# Design review: a nanobody against CutA1

The target was CutA1, a divalent ion tolerance protein from Thermodesulfobacteriota.

Target sequence: MDVIIFYVTCGSEAEAQKIAKALLEERLIACANLYPAIKSLYWWEGKIQEDHEVVLIMKTRKDLAPKVTTRVKELHSYECPCILTFSVKEGYEPFIDWIKKETGG

Starting nanobody (VHH), numbered sequentially along the chain: QVQLVESGGGMVQPGGSLRLSCAASGFTFSNYSMSWVRRAPGKGPEWVSVIKSNGGSPSYADSVEGRFTISRDNAKNTLYLQMNSLKPEDTALYYCARPPPFHPRSPSDYWGQGTQVTVSS

The predicted pose of the binder on its target:
């Protein structure tokens, strides 16, 4: 399967929209989904911290993953952003074809 | 031992400007994101802004977006906050901080005593 899903967390909806729009305009992703409010719990300096974040989901060709990762890191305000990928095992073929078409493939 | 020393606060009229500085020592400043956090009277800490180690992609709280500019000079180990169009609501004790690299908007430890900004007629 030659498409991939990105999971990225952002500090705000405005940041997530900025990143998503830039990558769409550059044809590095075909679409994005935003979950505008999550609660994040995480370890920092021996304590469990709590914060509000936004989840940015992006769908694109697998071979674009290095370029997407680089651009997300450049645009992201975090020093070490959460940028994770999930392989797509199977999917609805017309939707997969649409992803490839919109990203130059 | 990490040391962060804030300066540049003071009293200003609404609409005025101030530039805060934070002198950093005890760590390799150019390797870390840095942030500004403020504490208004009777309120908990509020994240204001963050800037990456290389100066890229600064981010701001909605309440200060368009009015404040964070910057850094890695050669001088100094973090800055340019505050324009100041409002009474900006009255607070301002701290610089070295935040978590993956959650910089959460207030972390305060490392200095802070610098007071008071905006009043």
């Amino acid at each position: 399967m030659d498409v991939i899903i990105f999971y990225v967390t952002c500090g705000s909806e405005a940041e997530a929209q900025k990143i998503a729009k830039a990558l769409l305009e550059e044809r590095l992703i075909a679409c994005a989904n935003l979950y505008p409010a999550i609660k994040s719990l995480y370890w920092w300096e021996g304590k469990i911290q709590e914060d509000h974040e936004v989840v940015l989901i992006m769908k694109t060709r697998k071979d674009l993953a290095p370029k997407v990762t680089t651009r997300v890191k450049e645009l992201h305000s975090y020093e070490c952003p959460c940028i994770l990928t999930f392989s797509v095992k199977e999917g609805y073929e017309p939707f997969i074809d649409w992803i490839k078409k919109e990203t130059g493939g | 031992q990490v040391q962060l020393v804030e300066s540049g606060g003071g009293m200003v009229q609404p609409g005025g400007s101030l530039r805060l500085s934070c002198a950093a020592s005890g760590f390799t400043f150019s390797n870390y994101s840095m942030s500004w956090v403020r504490r208004a009277p009777g309120k908990g800490p509020e994240w204001v802004s963050v800037i990456k180690s290389n100066g890229g992609s600064p981010s701001y709280a909605d309440s200060v977006e368009g009015r404040f500019t964070i910057s850094r000079d890695n050669a001088k180990n100094t973090l800055y906050l340019q505050m324009n169009s100041l409002k009474p609501e900006d009255t607070a004790l301002y701290y610089c901080a070295r935040p978590p690299p993956f959650h910089p908007r959460s207030p972390s430890d305060y490392w200095g005593q802070g610098t007071q900004v008071t905006v009043s007629s």

All structures and binding effects described here were predicted by computer, and none was measured in a laboratory.

## Pro100 to Asn

Mutating Pro100 to Asn in CDR3 was predicted to boost binding, and this mutant became the running best. Both side chains rested against the target's Trp44. Nearby, binder Phe102 traded target Tyr42 for Cys80, while hydrogen bonds to target Glu53 and Glu79 disappeared. These contacts did not clearly explain the gain.

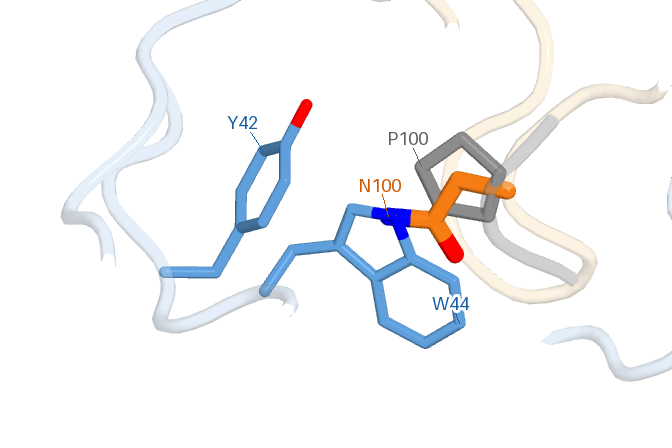
Pro100 to Asn beside target Tyr42 and Trp44, with the old side chain gray, the new one orange and target residues blue. Each close-up shows one of several predicted models, with close polar atoms joined by dashes; only those that persist from model to model count as bonds in the text.

## Ser106 to Thr

Ser106 to Thr in CDR3 left predicted binding about the same and was not kept. Threonine preserved the hydrogen bond to target Tyr42 and added packing against that ring and Gln49, to no evident benefit.

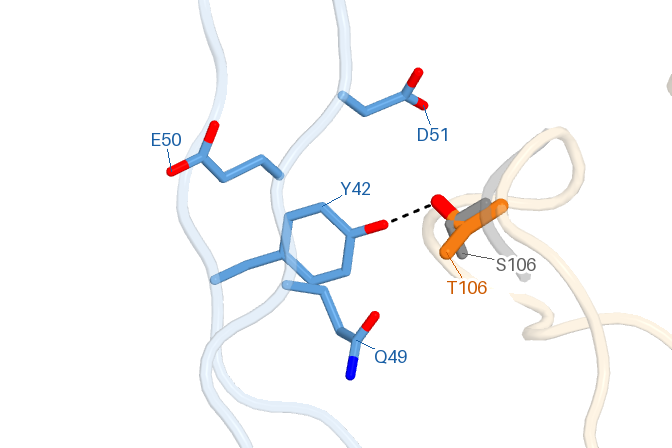
Ser106 to Thr with target Tyr42, Gln49 and Asp51.

## Ser33 to Ala and Ser59 to Met

With Ser33 to Ala in CDR1 and Ser59 to Met in CDR2, the modelled interface improved, giving a new running best. Alanine surrendered a hydrogen bond to target Glu79. Where Ser59 had only grazed target Ser77, the longer methionine lay across Gly11, Ser77 and Tyr78. Binder Arg105 also gained a salt bridge to target Asp51 and a hydrogen bond to the His52 backbone. Methionine seemed the likelier contributor, but neither mutation was tested alone.

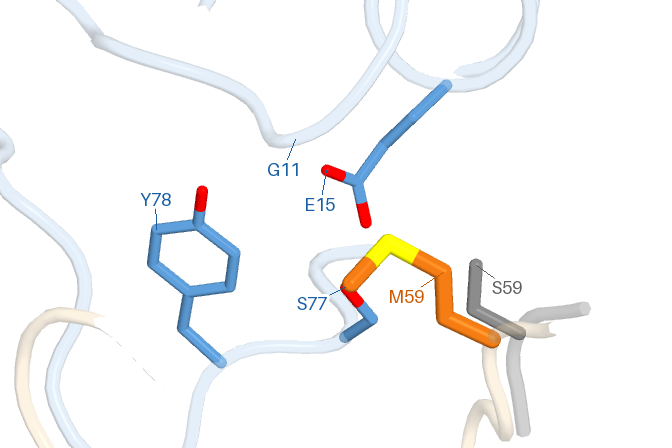
Ser59 to Met near target Gly11, Ser77 and Tyr78.

## Ser53 to Lys and Ser106 to Arg

Pairing Ser53 to Lys in CDR2 with Ser106 to Arg was predicted to diminish binding, so both were dropped. Lysine replaced a side-chain hydrogen bond to target Glu79 with a salt bridge. Arginine abandoned the hydrogen bond to target Tyr42, reaching Asp51 and the Glu50 backbone instead. Short hydroxyl side chains may have suited one or both sites better.

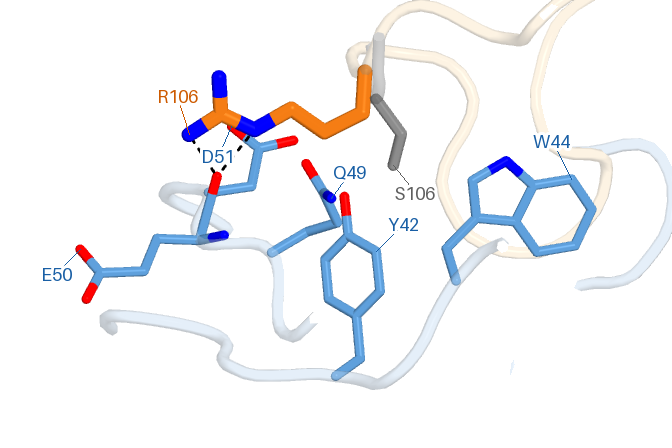
Ser106 to Arg among target Tyr42, Glu50 and Asp51.

## Ser57 to Val

The modelled interface held roughly level with Ser57 to Val in CDR2, and serine stayed. A hydrogen bond to the target's Glu74 backbone gave way to packing along Leu75, His76 and Ser77, apparently an even exchange.

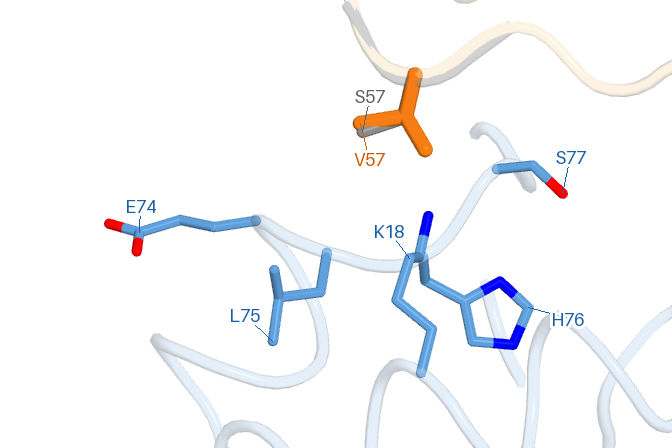
Ser57 to Val alongside target Glu74 through Ser77.

## His103 to Tyr, Arg105 to Tyr and Ser106 to Thr

Together, His103 to Tyr, Arg105 to Tyr and Ser106 to Thr were predicted to diminish binding sharply and were discarded. Binder Tyr103 added contact with target Glu53, and Thr106 still bonded to target Tyr42. Binder Tyr105 reached target Ser77 and Tyr78 but forfeited arginine's salt bridge to Asp51 and its hydrogen bonds to the Gly11 and His52 backbones, the most plausible source of the damage.

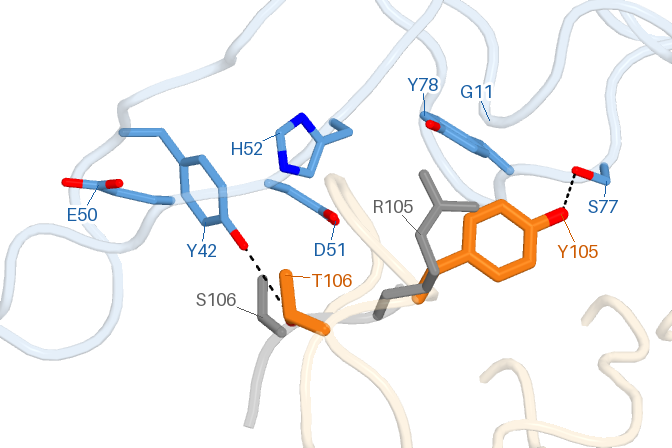
Arg105 to Tyr and Ser106 to Thr with target Gly11, Tyr42, Asp51 and Ser77.

## Met59 to Ser and His103 to Asn

After Met59 to Ser and His103 to Asn, the modelled interface deteriorated badly, leaving the running best in place. Serine lost methionine's packing, and Asn103 left target Tyr42 for Asp51 and Tyr78. Binder Arg105 lost its salt bridge too, so the harm may have spread beyond the mutated sites.

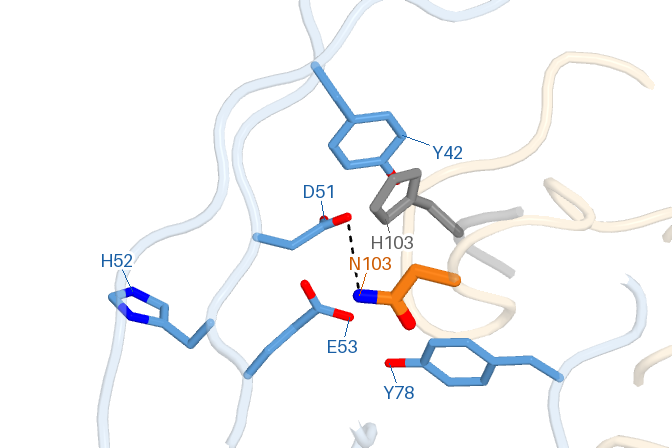
His103 to Asn near target Tyr42, Asp51 and Tyr78.

## His103 to Phe

His103 to Phe made little difference to predicted binding and was not adopted. The new ring stayed against target Tyr42 and extended to Glu53, while binder Pro101 slipped off target Trp44. Histidine's ring nitrogens thus appeared dispensable.

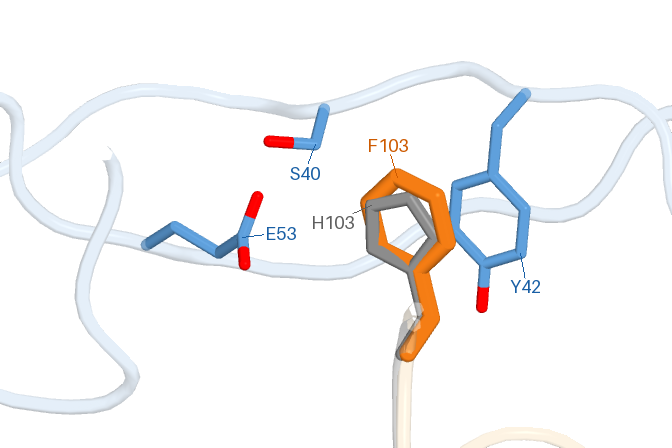
His103 to Phe with target Ser40, Tyr42 and Glu53.

## Asn100 to Pro

Reverting Asn100 to Pro was predicted to diminish binding, so asparagine remained. Either residue touched target Trp44, and the contacts offered no explanation. Proline's constrained backbone may have fitted this loop less well.

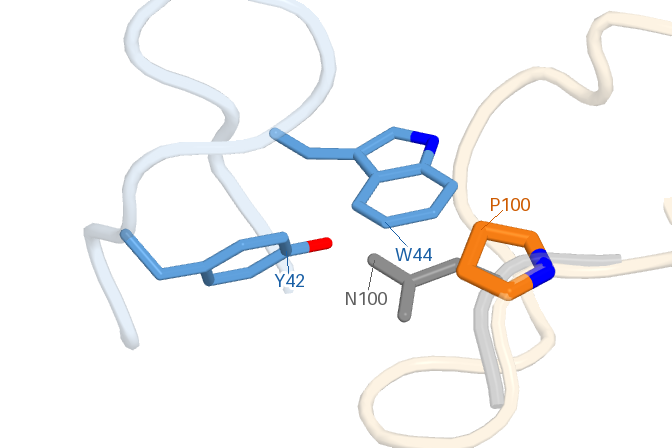
Asn100 to Pro beside target Tyr42 and Trp44.

## Ser57 to Trp and Pro107 to Gln

Combining Ser57 to Trp with Pro107 to Gln made the modelled interface deteriorate severely, and neither was retained. Tryptophan kept the bond to the target's Glu74 backbone and met Lys18 and Leu75. Glutamine engaged target Trp44 and Gln49, which proline had merely brushed. Binder Lys52 and Arg105, however, lost packing against target Glu79 and Asp51, respectively, suggesting that the added bulk disturbed the fit elsewhere.

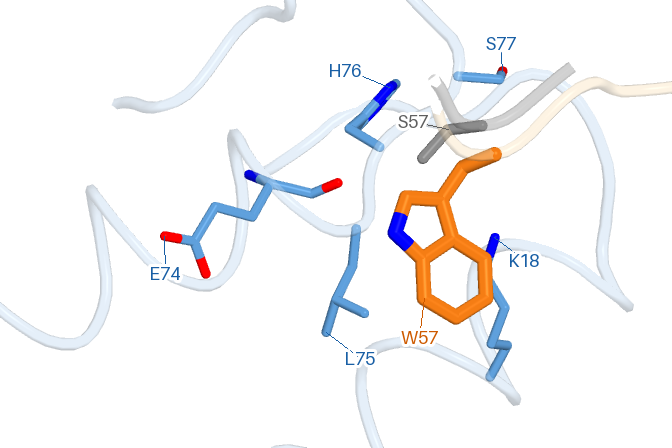
Ser57 to Trp near target Lys18, Glu74 and Leu75.

## His103 to Tyr, Ser106 to Thr and Asp109 to His

The mutant carrying His103 to Tyr, Ser106 to Thr and Asp109 to His was predicted to boost binding and became the running best. Tyr103 spanned target Tyr42 and Glu53. Thr106 kept the hydrogen bond to target Tyr42 while nestling against it, Trp44 and Gln49. His109 removed a negative charge from beside target Glu45.

Since Thr106 and a larger ring at 103 had each been neutral earlier, relief of charge repulsion was a plausible cause, though no mutant isolated it. The result also pointed to Tyr105 as the problem in the earlier triple mutant.

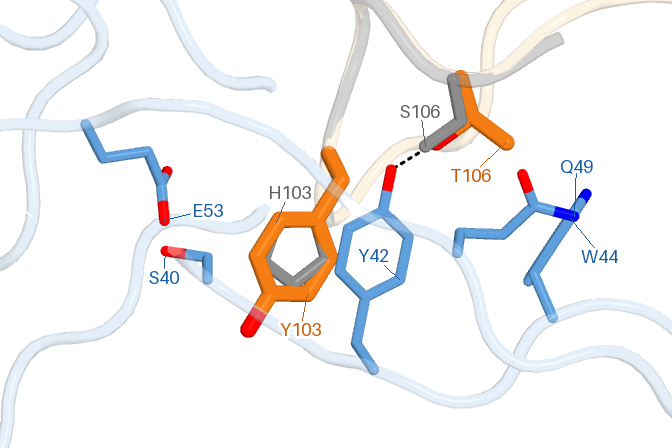
Ser106 to Thr and His103 to Tyr with target Tyr42, Trp44, Gln49 and Glu53.

## Arg105 to Pro

On its own, Arg105 to Pro was predicted to diminish binding greatly, and arginine stayed. Proline made no lasting contact with the target, giving up the Asp51 salt bridge and the bonds to the Gly11 and His52 backbones. This supported an anchoring role for arginine, although proline may also have distorted the loop.

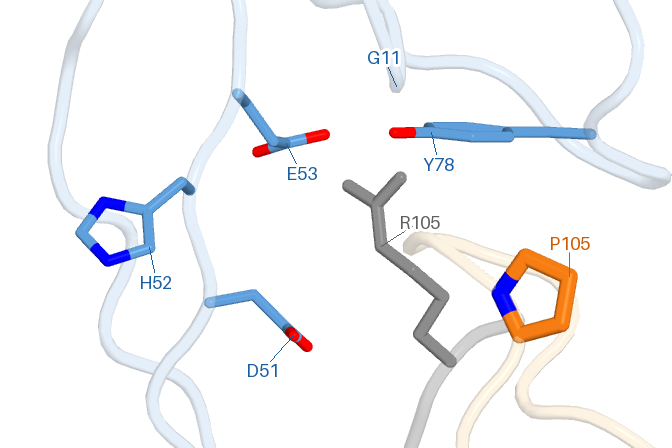
Arg105 to Pro near target Gly11, Asp51 and His52.

## Asn100 to Gln, Pro104 to Arg and Arg105 to Ser

With Asn100 to Gln, Pro104 to Arg and Arg105 to Ser, the modelled interface deteriorated steeply, and the mutant was set aside. Gln100 added a hydrogen bond to target Tyr42. Arg104 left target Tyr78 to bond with the Gly11 backbone and pair with Glu15, while Ser105 hydrogen-bonded to target Asp51. In this combination, an arginine next door apparently could not stand in for Arg105.

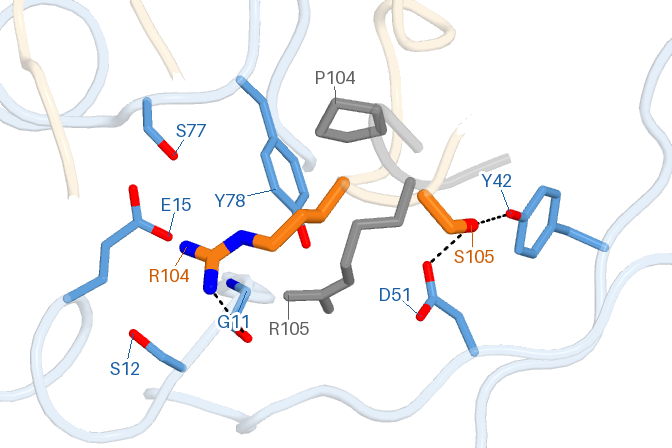
Arg105 to Ser and Pro104 to Arg with target Gly11, Glu15, Asp51 and Tyr78.

## Met59 to Ser, Phe102 to Met and Tyr103 to Phe

Met59 to Ser, Phe102 to Met and Tyr103 to Phe were jointly predicted to diminish binding and went no further. Phe103 kept tyrosine's partners, and Met102 lost target Trp44. Shortening residue 59 again removed its packing and coincided with loss of the salt bridge from binder Arg105, hinting that methionine helped position the arginine.

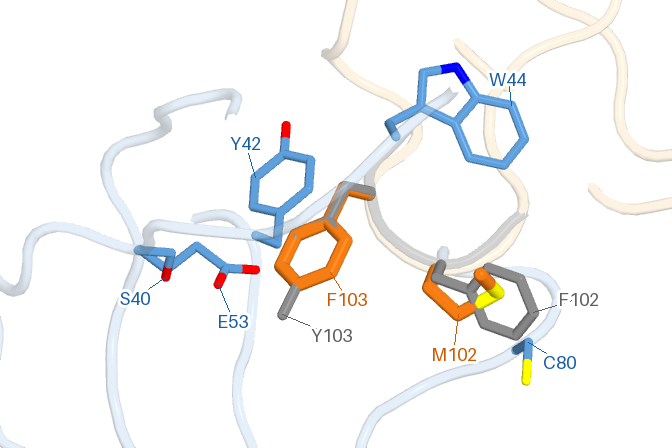
Tyr103 to Phe and Phe102 to Met with target Tyr42, Trp44, Glu53 and Cys80.

## Phe102 to Met

Tested alone, Phe102 to Met left predicted binding essentially unchanged, and phenylalanine was retained. Methionine held target Cys80 but released Trp44. That tolerance made it an unlikely sole cause of the preceding decline.

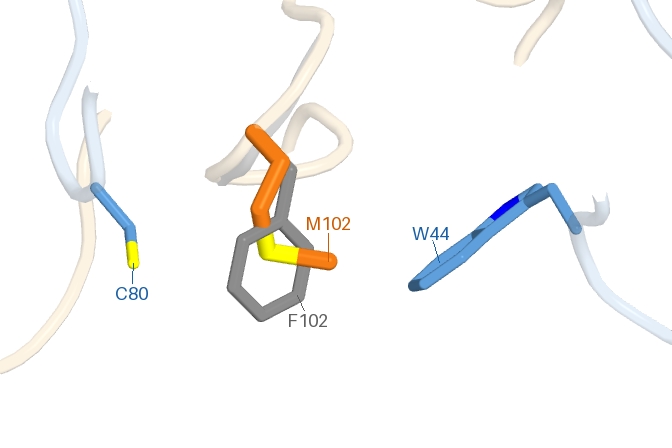
Phe102 to Met beside target Trp44 and Cys80.

## Ala33 to Ser, Met59 to Ser and Asn100 to Pro

When Ala33 to Ser, Met59 to Ser and Asn100 to Pro restored the starting residues, the modelled interface deteriorated, and the running best stood. Ser33 recovered its hydrogen bond to target Glu79, and Pro100 still met target Trp44. Methionine's packing vanished, however, as did the links from binder Arg105 to target Asp51 and His52 through a salt bridge and a hydrogen bond. The early mutations evidently still mattered as a group.

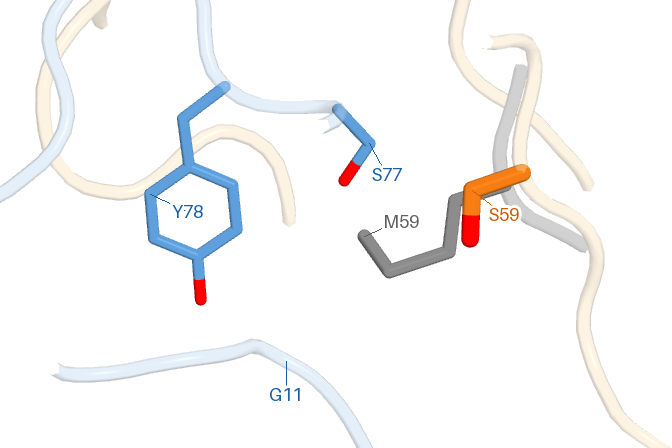
Met59 to Ser near target Gly11, Ser77 and Tyr78.

## Tyr103 to His and Arg105 to Ser

Tyr103 to His plus Arg105 to Ser was predicted to diminish binding substantially and was rejected. Histidine kept target Tyr42 but lost Glu53. Serine hydrogen-bonded to target Asp51 yet lacked the charge for a salt bridge and the reach for Gly11 and His52, probably the heavier loss.

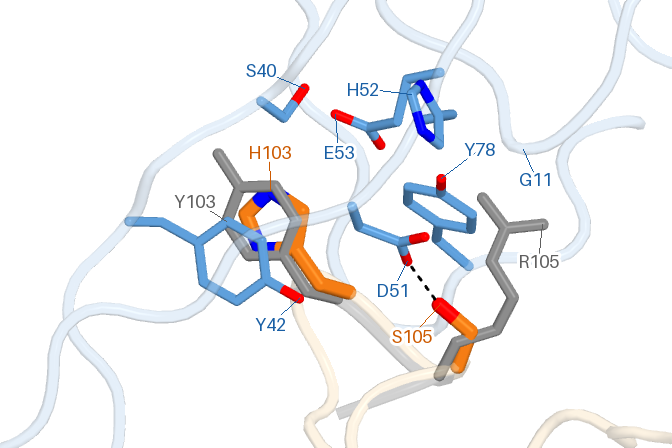
Arg105 to Ser and Tyr103 to His with target Gly11, Tyr42, Asp51 and Glu53.

## Ser57 to Thr, Tyr103 to Leu and Pro107 to Leu

Following Ser57 to Thr, Tyr103 to Leu and Pro107 to Leu, the modelled interface deteriorated greatly, and none was carried forward. Thr57 touched target His76 and Ser77 and kept the bond to the Glu74 backbone, but not to Leu75. Leu103 retained tyrosine's partners, while Leu107 found none. Binder Lys52 lost contact with target Glu74 and His76. These shifts did not single out a cause.

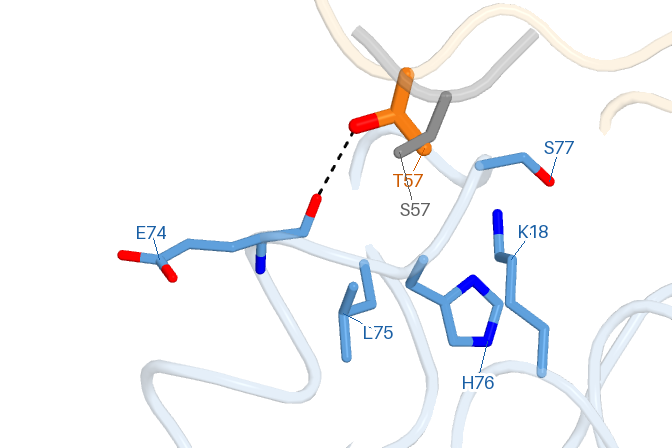
Ser57 to Thr alongside target Glu74 through Ser77.

## The resulting nanobody

The overall best combined Ser33 to Ala, Ser59 to Met, Pro100 to Asn, His103 to Tyr, Ser106 to Thr and Asp109 to His. Its interface was confidently modelled and greatly improved over the start.

Final sequence: QVQLVESGGGMVQPGGSLRLSCAASGFTFSNYAMSWVRRAPGKGPEWVSVIKSNGGSPMYADSVEGRFTISRDNAKNTLYLQMNSLKPEDTALYYCARPNPFYPRTPSHYWGQGTQVTVSS

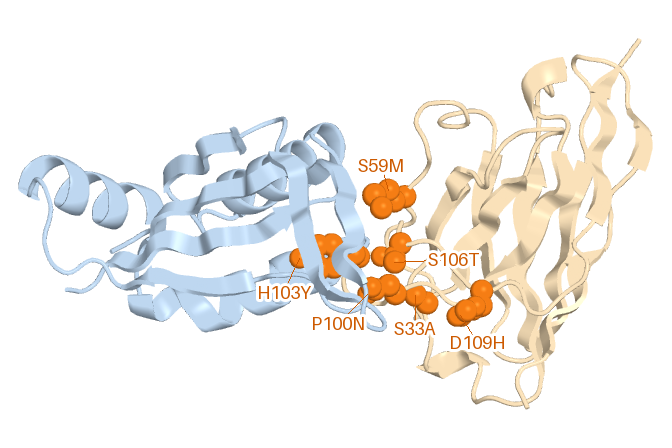
The final complex, with the target pale blue, the binder pale orange and side chains that differ from the start as orange spheres.

## What the predictions favored

The clearest preference was for binder Arg105, long and positively charged, joining target Asp51 and the Gly11 and His52 backbones. Elsewhere in CDR3, the predictions favored asparagine over proline at 100, an aromatic ring at 103 and a small hydroxyl side chain at 106, all facing the target's Tyr42 and Trp44 patch. Position 102 accepted phenylalanine or methionine against target Cys80.

In CDR2, they favored Met59 against target Gly11, Ser77 and Tyr78, although it was never changed alone. Binder Lys52, never mutated, held the backbone of target Lys73, Glu74 and His76, while binder Ser53 bonded to target Glu79. Position 57 accepted serine or valine.

Above all, the predictions argued against replacing Arg105. Less certainly, because the evidence came from combined mutations, they disfavored shortening Met59, replacing Pro107, tryptophan at 57, long basic residues at 53 and 106, and an acid at 109 beside target Glu45.